# Designing a minibinder against a pentapeptide repeat protein

A tyrosine stands out at this site on a pentapeptide repeat-containing protein from Chloroflexota: it lies in a loop and touches two helices of the 94-residue minibinder examined here. Around it are other aromatic rings, many lysines and arginines, and a few acids. All the structures and binding effects described here are computed, and none has been measured.

Target sequence: MCYKIVNNYQTMNKEEKIVKLGKNYINDWIKKNPNKRFDLSNLSFEGVDFSGWRFSKSSFNNSKFINCDFSNSDLSEVSALGVDFTGSKFIKSALYRANLSRSICIDVNFENAWLYRCVFTNSKIINCNFHLAKIQKVRWPVGFRLD

Starting binder: MSDKIDFDKILNDDDDLSEEDKVEKVIEAIVENLRDNPEAVLQSMKEFKEKGGKVKFTKDQKEFLKFKFKDYKDLFLPNISEEELEKALDNFLN

Predicted complex (target, then binder):
């Protein structure tokens, strides 16, 4: 019976590849793939600095972004169905028409974010900061009140 | 250019829409095309203003559009400087 003791190289998972390649990888992909969605679905990120990244029209569906920084990033028109953003920051980010239906937003900072037409239908929103956020035409979960 | 945005058509084509809704459709057309067709968006804005076109944006809408164009400035760099982009955008918004 043969036993594999040594693997001569480590296979990076998709999360590690994205973080290593950085925002220029996504920027270059967008230029080469017009009208396509960059796929970040079904992934898990913790403590990643995505500040200033361009995610417009990307898919985040069913991903976890725990304690991540999206400050000054563009998430316009992203599909983020069922996403977990617990502990993350979106300071001065654009979430114009982003769909966060069924998302988990616990301890999230949306200060100064552009949330025009953002959708939070059936989302869990707890202890989030919406100070100075632009919230015109946001679709909130039933019973949610913004103080 | 065949992929241009016809802002006049958006603003004048549907009598049932409020002025606010028409302005939102202008913003939507810009945002939907900015990532994939930034030069066509810029050219459409220039042509609209050359014909005397005007859209009444709110302060928040102007700030949002400025953010979007600034975020995508590197897509314009082969053709115009950051200062030229800001000037063209200010002309369109005012």
């Amino acid at each position: 019976m043969c036993y594999k003791i040594v693997n001569n190289y480590q296979t990076m998972n998709k999360e590690e590849k994205i973080v290593k390649l950085g925002k220029n990888y996504i920027n270059d992909w967008i230029k080469k793939n017009p009208n396509k969605r960059f796929d970040l679905s079904n992934l898990s990120f913790e403590g990643v600095d995505f500040s200033g990244w361009r995610f417009s029209k990307s898919s985040f569906n069913n991903s976890k972004f725990i304690n991540c920084d999206f400050s000054n990033s563009d998430l316009s028109e992203v599909s983020a169905l069922g996403v977990d953003f617990t502990g993350s920051k979106f300071i001065k980010s654009a979430l114009y028409r982003a769909n966060l239906s069924r998302s988990i937003c616990i301890d999230v900072n949306f200060e100064n974010a552009w949330l025009y037409r953002c959708v939070f239908t059936n989302s869990k929103i707890i202890n989030c900061n919406f100070h100075l956020a632009k919230i015109q035409k946001v679709r909130w979960p039933v019973g949610f009140r913004l103080d | 250019m065949s992929d241009k945005i016809d802002f006049d058509k958006i603003l004048n084509d549907d009598d049932d829409l409020s002025e606010e809704d028409k302005v939102e459709k202008v913003i939507e057309a810009i945002v939907e095309n900015l990532r994939d067709n930034p030069e066509a968006v810029l050219q459409s804005m220039k042509e609209f203003k050359e014909k005397g076109g005007k859209v009444k944006f709110t302060k928040d809408q102007k700030e949002f559009l400025k953010f979007k164009f600034k975020d995508y400035k590197d897509l314009f760099l082969p053709n115009i400087s950051e200062e030229e982009l800001e000037k063209a955008l200010d002309n369109f918004l005012n």

The tyrosine is the target's Tyr96. The binder meets it with Ile27 and Val31 from the acid-rich helix 2, and with Phe64 from helix 4. Each candidate makes one or two replacements in the binder, starting from the best design so far, and is compared with that design.

## 1. E24D

If the binder is edited by E24D, it is predicted to bind about as strongly. In helix 2, Glu24 forms a salt bridge with the target's Arg117, whereas the shorter Asp24 pairs with the target's Lys137. Trading one charge pair for another seems an even exchange, and the starting design stays.

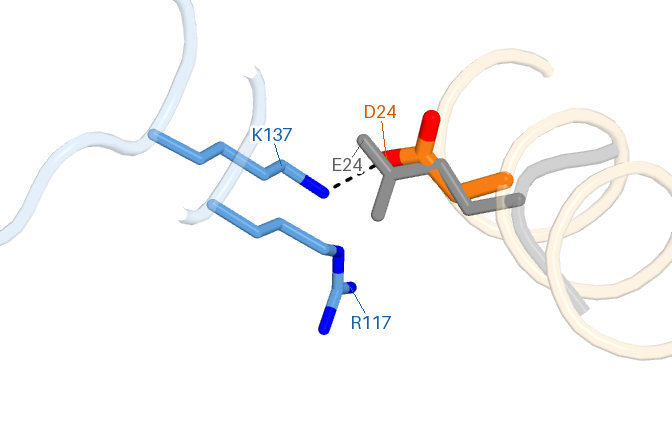
E24D, with the old side chain in gray, the new one in orange, and target residues Arg117 and Lys137 in blue. Here and below, any dashes link polar atoms that lie close in one sampled model; the discussion ignores those that don't recur across predictions.

## 2. R35M

The replacement modeled here is R35M, and it appears to impair binding severely. Arg35, in helix 2, lies against the target's Ile30 and hydrogen-bonds to the target backbone at Lys36 and Ser56. With methionine, the binder cannot be placed reliably. That side chain is long but cannot donate hydrogen bonds, which may explain the loss.

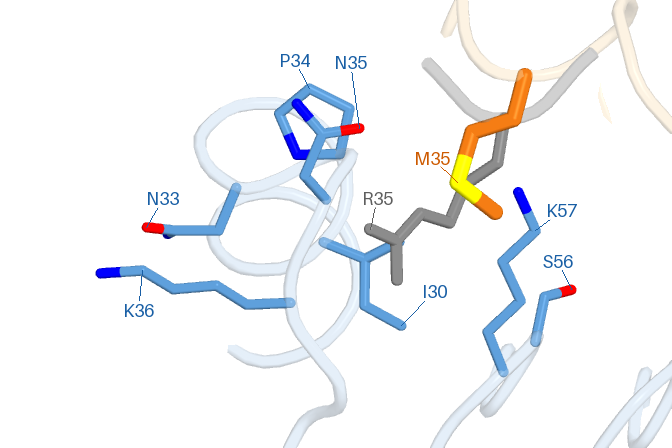
R35M beside target residues including Ile30, Lys36 and Ser56.

## 3. D60Q/K68Q

For D60Q/K68Q, the predicted call is greatly reduced binding. In helix 4, Asp60 touches the target's Lys134 and makes a backbone hydrogen bond to its Tyr116. The binder's Lys68 forms a salt bridge with the target's Asp74 and a hydrogen bond with its Ser76. The glutamines remove both charges, and no dependable complex emerges. This candidate cannot show how the blame divides.

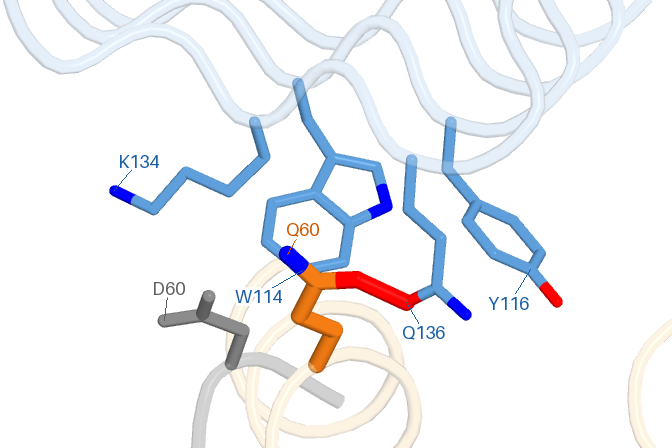
D60Q with target residues Trp114, Tyr116, Lys134 and Gln136.

## 4. V31L

With V31L, the binder's predicted hold on the target loosens. Valine and leucine both reach from helix 2 to the target's Tyr96. Elsewhere, the binder's Glu24 gains contact with the target's Tyr116, but salt bridges from the binder's Glu32 and Asp36 to the target's Arg97 and Lys57, respectively, disappear. The larger side chain may nudge the helix away from those partners.

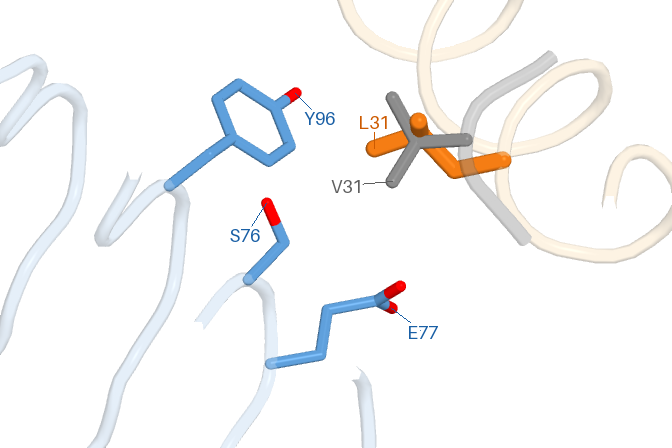
V31L with target residues Ser76, Glu77 and Tyr96.

## 5. V31F

As for the V31F candidate, it is computed to bind worse. Phenylalanine also touches the target's Tyr96, but the binder's Ile27 loses that ring. In helix 4, Lys68 gives up its hydrogen bond to the target's Ser76, and Leu75 leaves the target's Lys31. Together with V31L, this suggests there is little room for more than valine.

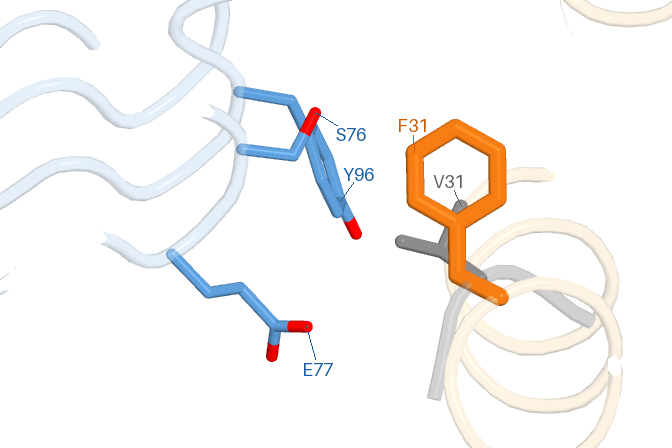
V31F with target residues Ser76, Glu77 and Tyr96.

## 6. F64I

Given F64I, the expected binding is sharply diminished. Phe64 projects from helix 4 against the target's Tyr96 and Trp114, while the isoleucine version has no well-defined bound position. Isoleucine is still hydrophobic, but its branched shape probably cannot cover two aromatic partners as a broad ring does.

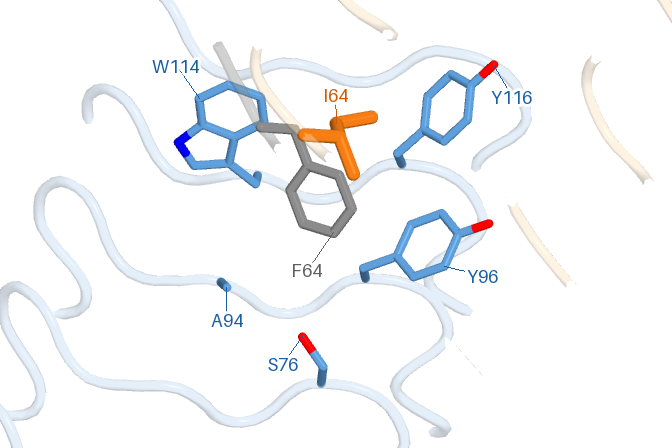
F64I among target residues including Ala94, Tyr96 and Trp114.

## 7. R35K

If the binder carries R35K, it is predicted to bind far less strongly. Arginine's hydrogen bonds to the target backbone at Lys36 and Ser56 give way to an arrangement too uncertain to read. Lysine keeps the positive charge, so charge alone seems insufficient. Like methionine, it lacks the flat guanidinium group that can bond to several carbonyl oxygens at once.

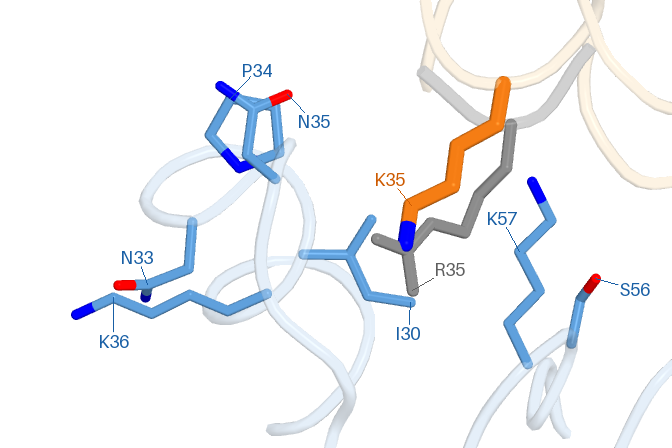
R35K beside target residues including Ile30, Lys36 and Ser56.

## 8. F67V/Y72Q

Modeled next is F67V/Y72Q, which appears to impair binding greatly. In helix 4, Phe67 rests on the target's Ala94 and Trp114, and Tyr72 hydrogen-bonds to the target's Asp74. The candidate finds no convincing fit. Losing aromatic surface is a plausible cause, though neither replacement is tested alone.

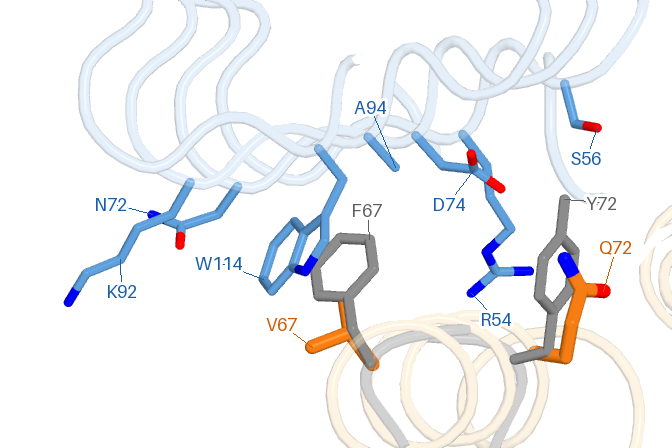
F67V/Y72Q laid onto the earlier design's pose, with target residues including Asp74, Ala94 and Trp114.

## 9. E28D

For E28D, the prediction is enhanced binding. Glu28, in helix 2, lies along the target's Arg97 and forms a salt bridge with it. Asp28 still touches Arg97, but pairs with the target's Arg117 and hydrogen-bonds to its Tyr96. Shortening the side chain by one carbon apparently sets the carboxylate among more partners. E28D is carried forward in the best design so far.

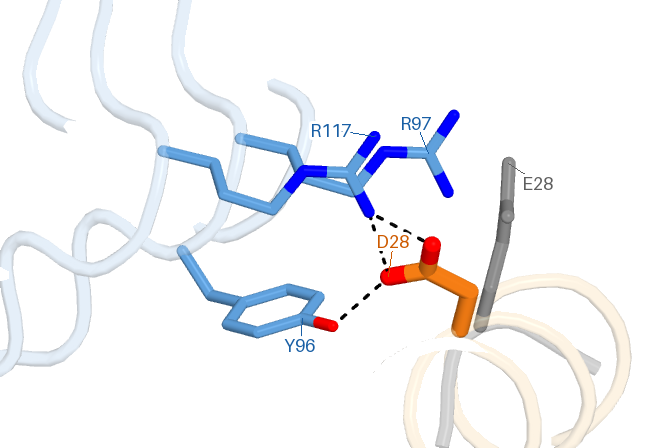
E28D with target residues Tyr96, Arg97 and Arg117.

## 10. F64V

With F64V, the computed hold loosens drastically. In the best design so far, the binder's Phe64 contacts the target's Ala94, Tyr96 and Trp114. Valine, like isoleucine, leaves the docking unresolved, supporting the inference that smaller branched side chains cannot fill this space.

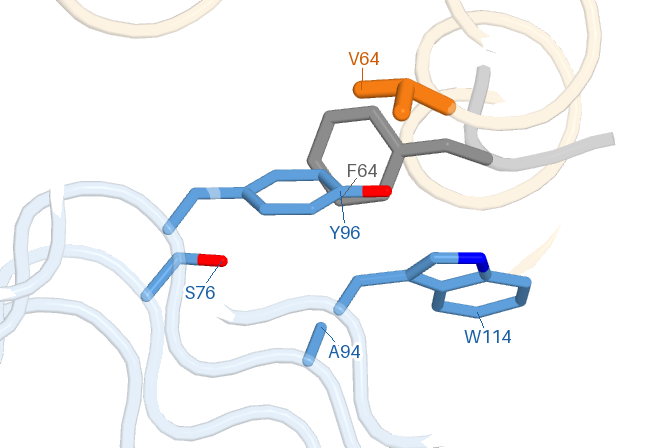
F64V with target residues Ser76, Ala94, Tyr96 and Trp114.

## 11. D71F/F76L

Turning to the D71F/F76L candidate, it is predicted to bind better. Asp71, in helix 4, forms a salt bridge with the target's Arg54 but sits near the like charge of the target's Asp74. Phe71 gives up the bridge, keeps a backbone hydrogen bond to Arg54, and spreads across the target's Gly52, Trp53, Arg54, Ser73 and Asp74. In the same helix, Leu76 only grazes the target's Ile30 and Lys31, where Phe76 sits snugly.

The binder's Tyr72 also settles against the target's Arg54 and Asp74 while losing a hydrogen bond to its Ser56, and the binder's Phe67 leaves the target's Asn72. Broader packing and relief of charge repulsion could explain the gain, but neither replacement is isolated. Both are carried forward with E28D.

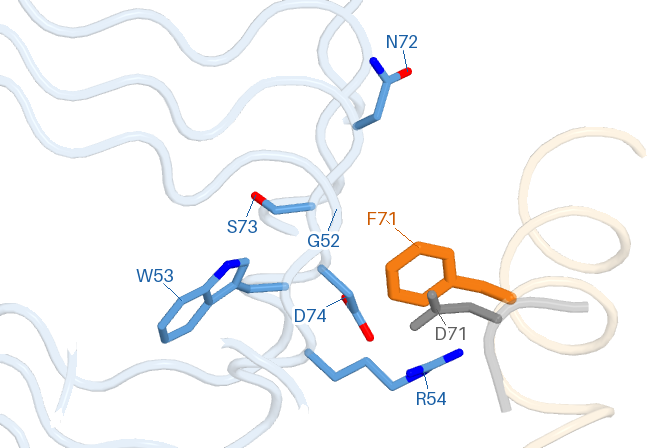
D71F among target residues including Gly52, Trp53, Arg54 and Asp74.

## 12. E32N

Given E32N, binding is expected to be essentially unaltered. Glu32, in helix 2, pairs with the target's Arg97 but lies close to its Glu77. Neutral Asn32 sheds both the attraction and the repulsion, and adds a hydrogen bond to the target's Lys57 alongside the existing backbone one. The binder's Val31 and Phe67 lose touch with the target's Glu77 and Trp114, respectively. The changes seem to cancel, and Glu32 stays.

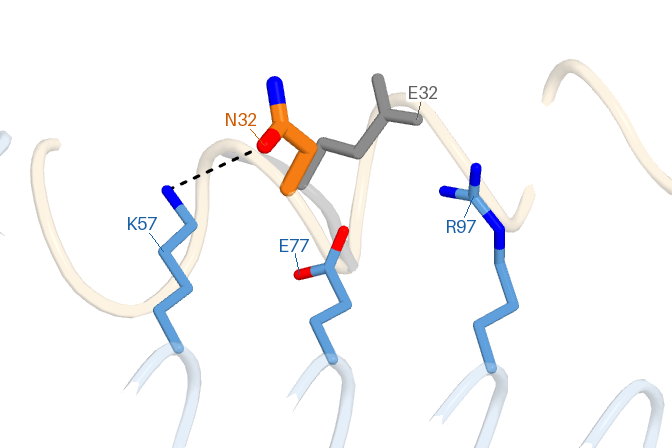
E32N with target residues Lys57, Glu77 and Arg97.

## 13. E24K/F71W

If the binder is edited by E24K/F71W, it is predicted to bind much more weakly. Beforehand, its Glu24 pairs with the target's Lys137, and its Phe71 covers the patch around the target's Arg54. Afterward, no contacts can be assigned with confidence. Lysine may be repelled by Lys137, tryptophan may be too bulky, or both.

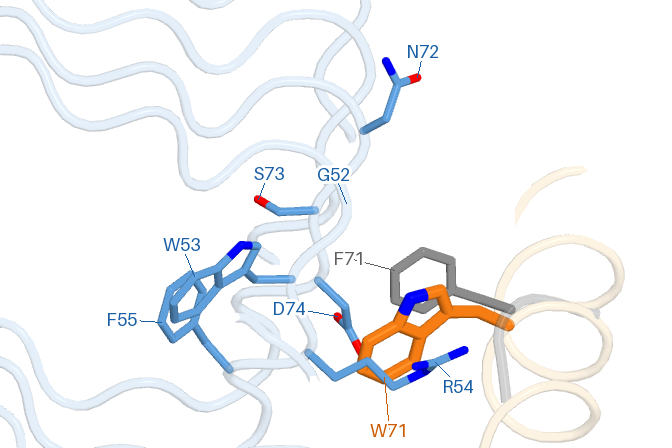
F71W laid onto the earlier design's pose, with target residues including Trp53, Arg54 and Asp74.

## 14. E24D

Here E24D is modeled on the best design so far, and it appears to enhance binding. The binder's Glu24 contacts only the target's Lys137. Asp24 keeps that salt bridge, lies against the target's Tyr116 and Arg117, and hydrogen-bonds to Tyr116. E24D is carried forward.

The same replacement makes little difference in the first candidate, so its surroundings matter. One possible reason is that the binder's Asp28 now pairs with the target's Arg117, and position 24 no longer surrenders that bridge on shortening.

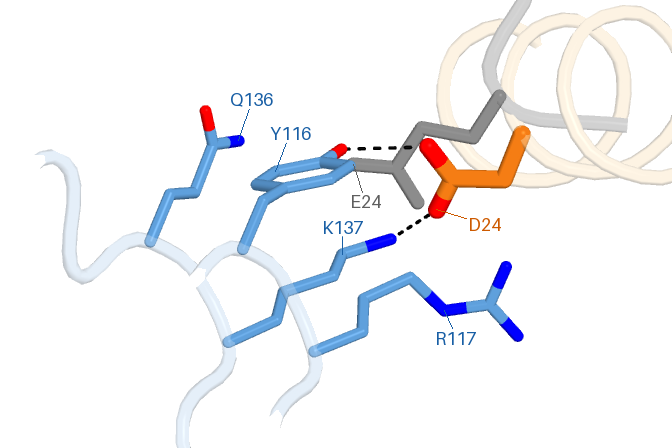
E24D with target residues Tyr116, Arg117, Gln136 and Lys137.

## 15. E20K/D28E

With E20K/D28E, the predicted hold loosens greatly. Glu20, in helix 2, hydrogen-bonds to the target's Gln136 and pairs with its Lys137, whereas Lys20 finds no lasting partner. Glu28 keeps the target's Arg97 but loses aspartate's links to the target's Tyr96 and Arg117. The binder's Asp24 picks up a bridge to Arg117, and its Val31 leaves the target's Glu77. Undoing a favorable replacement and reversing a charge beside a target lysine probably both contribute, in unknown shares.

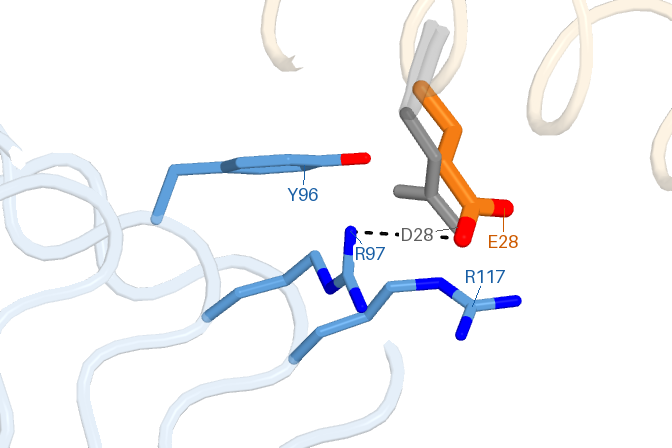
D28E with target residues Tyr96, Arg97 and Arg117.

## 16. L75W

As for the L75W candidate, its computed binding is worse. Leu75, in helix 4, touches the target's Asn27, Lys31 and Arg54. Tryptophan keeps these and adds the target's Ile30, so the local contacts do not explain the decline. The binder's Arg35 does come near the target's Lys57, a possible source of repulsion.

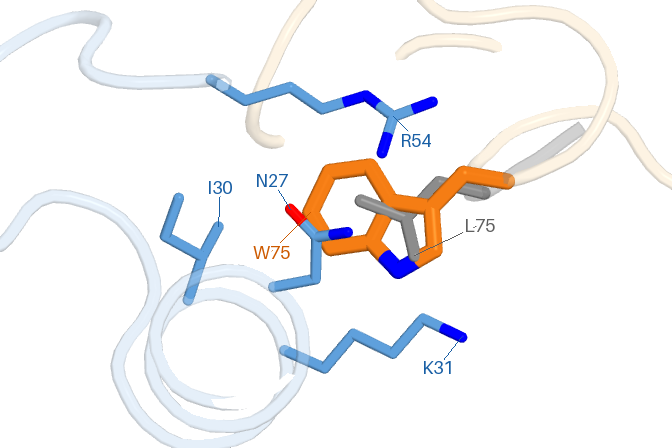
L75W with target residues Asn27, Ile30, Lys31 and Arg54.

## 17. K68S

Given K68S, the expected binding is diminished. Lys68 extends from helix 4 to form a salt bridge with the target's Asp74, while the short, neutral serine makes no consistent contact. The binder's Phe71 loses the target's Gly52 and Trp53, and the binder's Tyr72 no longer presses against Asp74. Helix 2 gains some packing on the target's Tyr96 and Ser56, though the binder's Arg35 again nears the target's Lys57. The lysine may therefore help seat its aromatic neighbors as well as supply a charge.

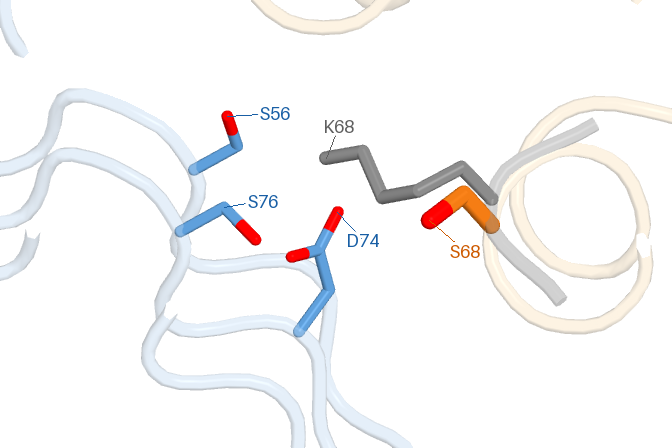
K68S with target residues Ser56, Asp74 and Ser76.

## The final design and what the target wants

The best design overall is candidate 14, which carries E24D/E28D/D71F/F76L. It is predicted to bind far better than the start, and its interface is modeled with confidence.

Final binder: MSDKIDFDKILNDDDDLSEEDKVDKVIDAIVENLRDNPEAVLQSMKEFKEKGGKVKFTKDQKEFLKFKFKFYKDLLLPNISEEELEKALDNFLN

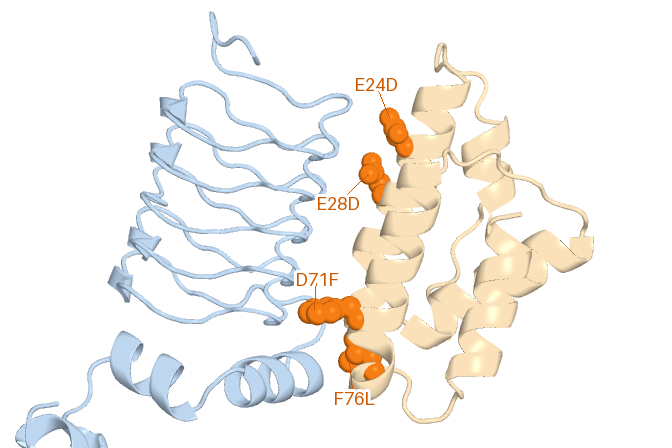
The whole final complex, with the target in pale blue, the binder in pale orange, and side chains that differ from the start as orange spheres.

Along binder helix 2, the predictions favor acids facing the target's Arg97, Arg117 and Lys137. Aspartate is preferred to glutamate at position 28 and, with the other retained replacements present, at 24. The binder's Glu20, Asp21 and Asp36 add further salt bridges, while position 32 tolerates asparagine. The same helix does best with a compact Val31 against the target's Tyr96, and with Arg35 to bond to the target backbone.

Along binder helix 4, they favor the ring of Phe64 against the target's Tyr96 and Trp114, and Lys68 opposite the target's Asp74. Support for the binder's Phe71 with Leu76, and for keeping its Phe67 and Tyr72, comes only from paired replacements.

The predictions argue against enlarging binder positions 31 or 75, shrinking 64, or exchanging Arg35 even for lysine. Lysines at binder positions 20 and 24, near the target's Lys137, also look unfavorable, although each is tested only alongside another replacement.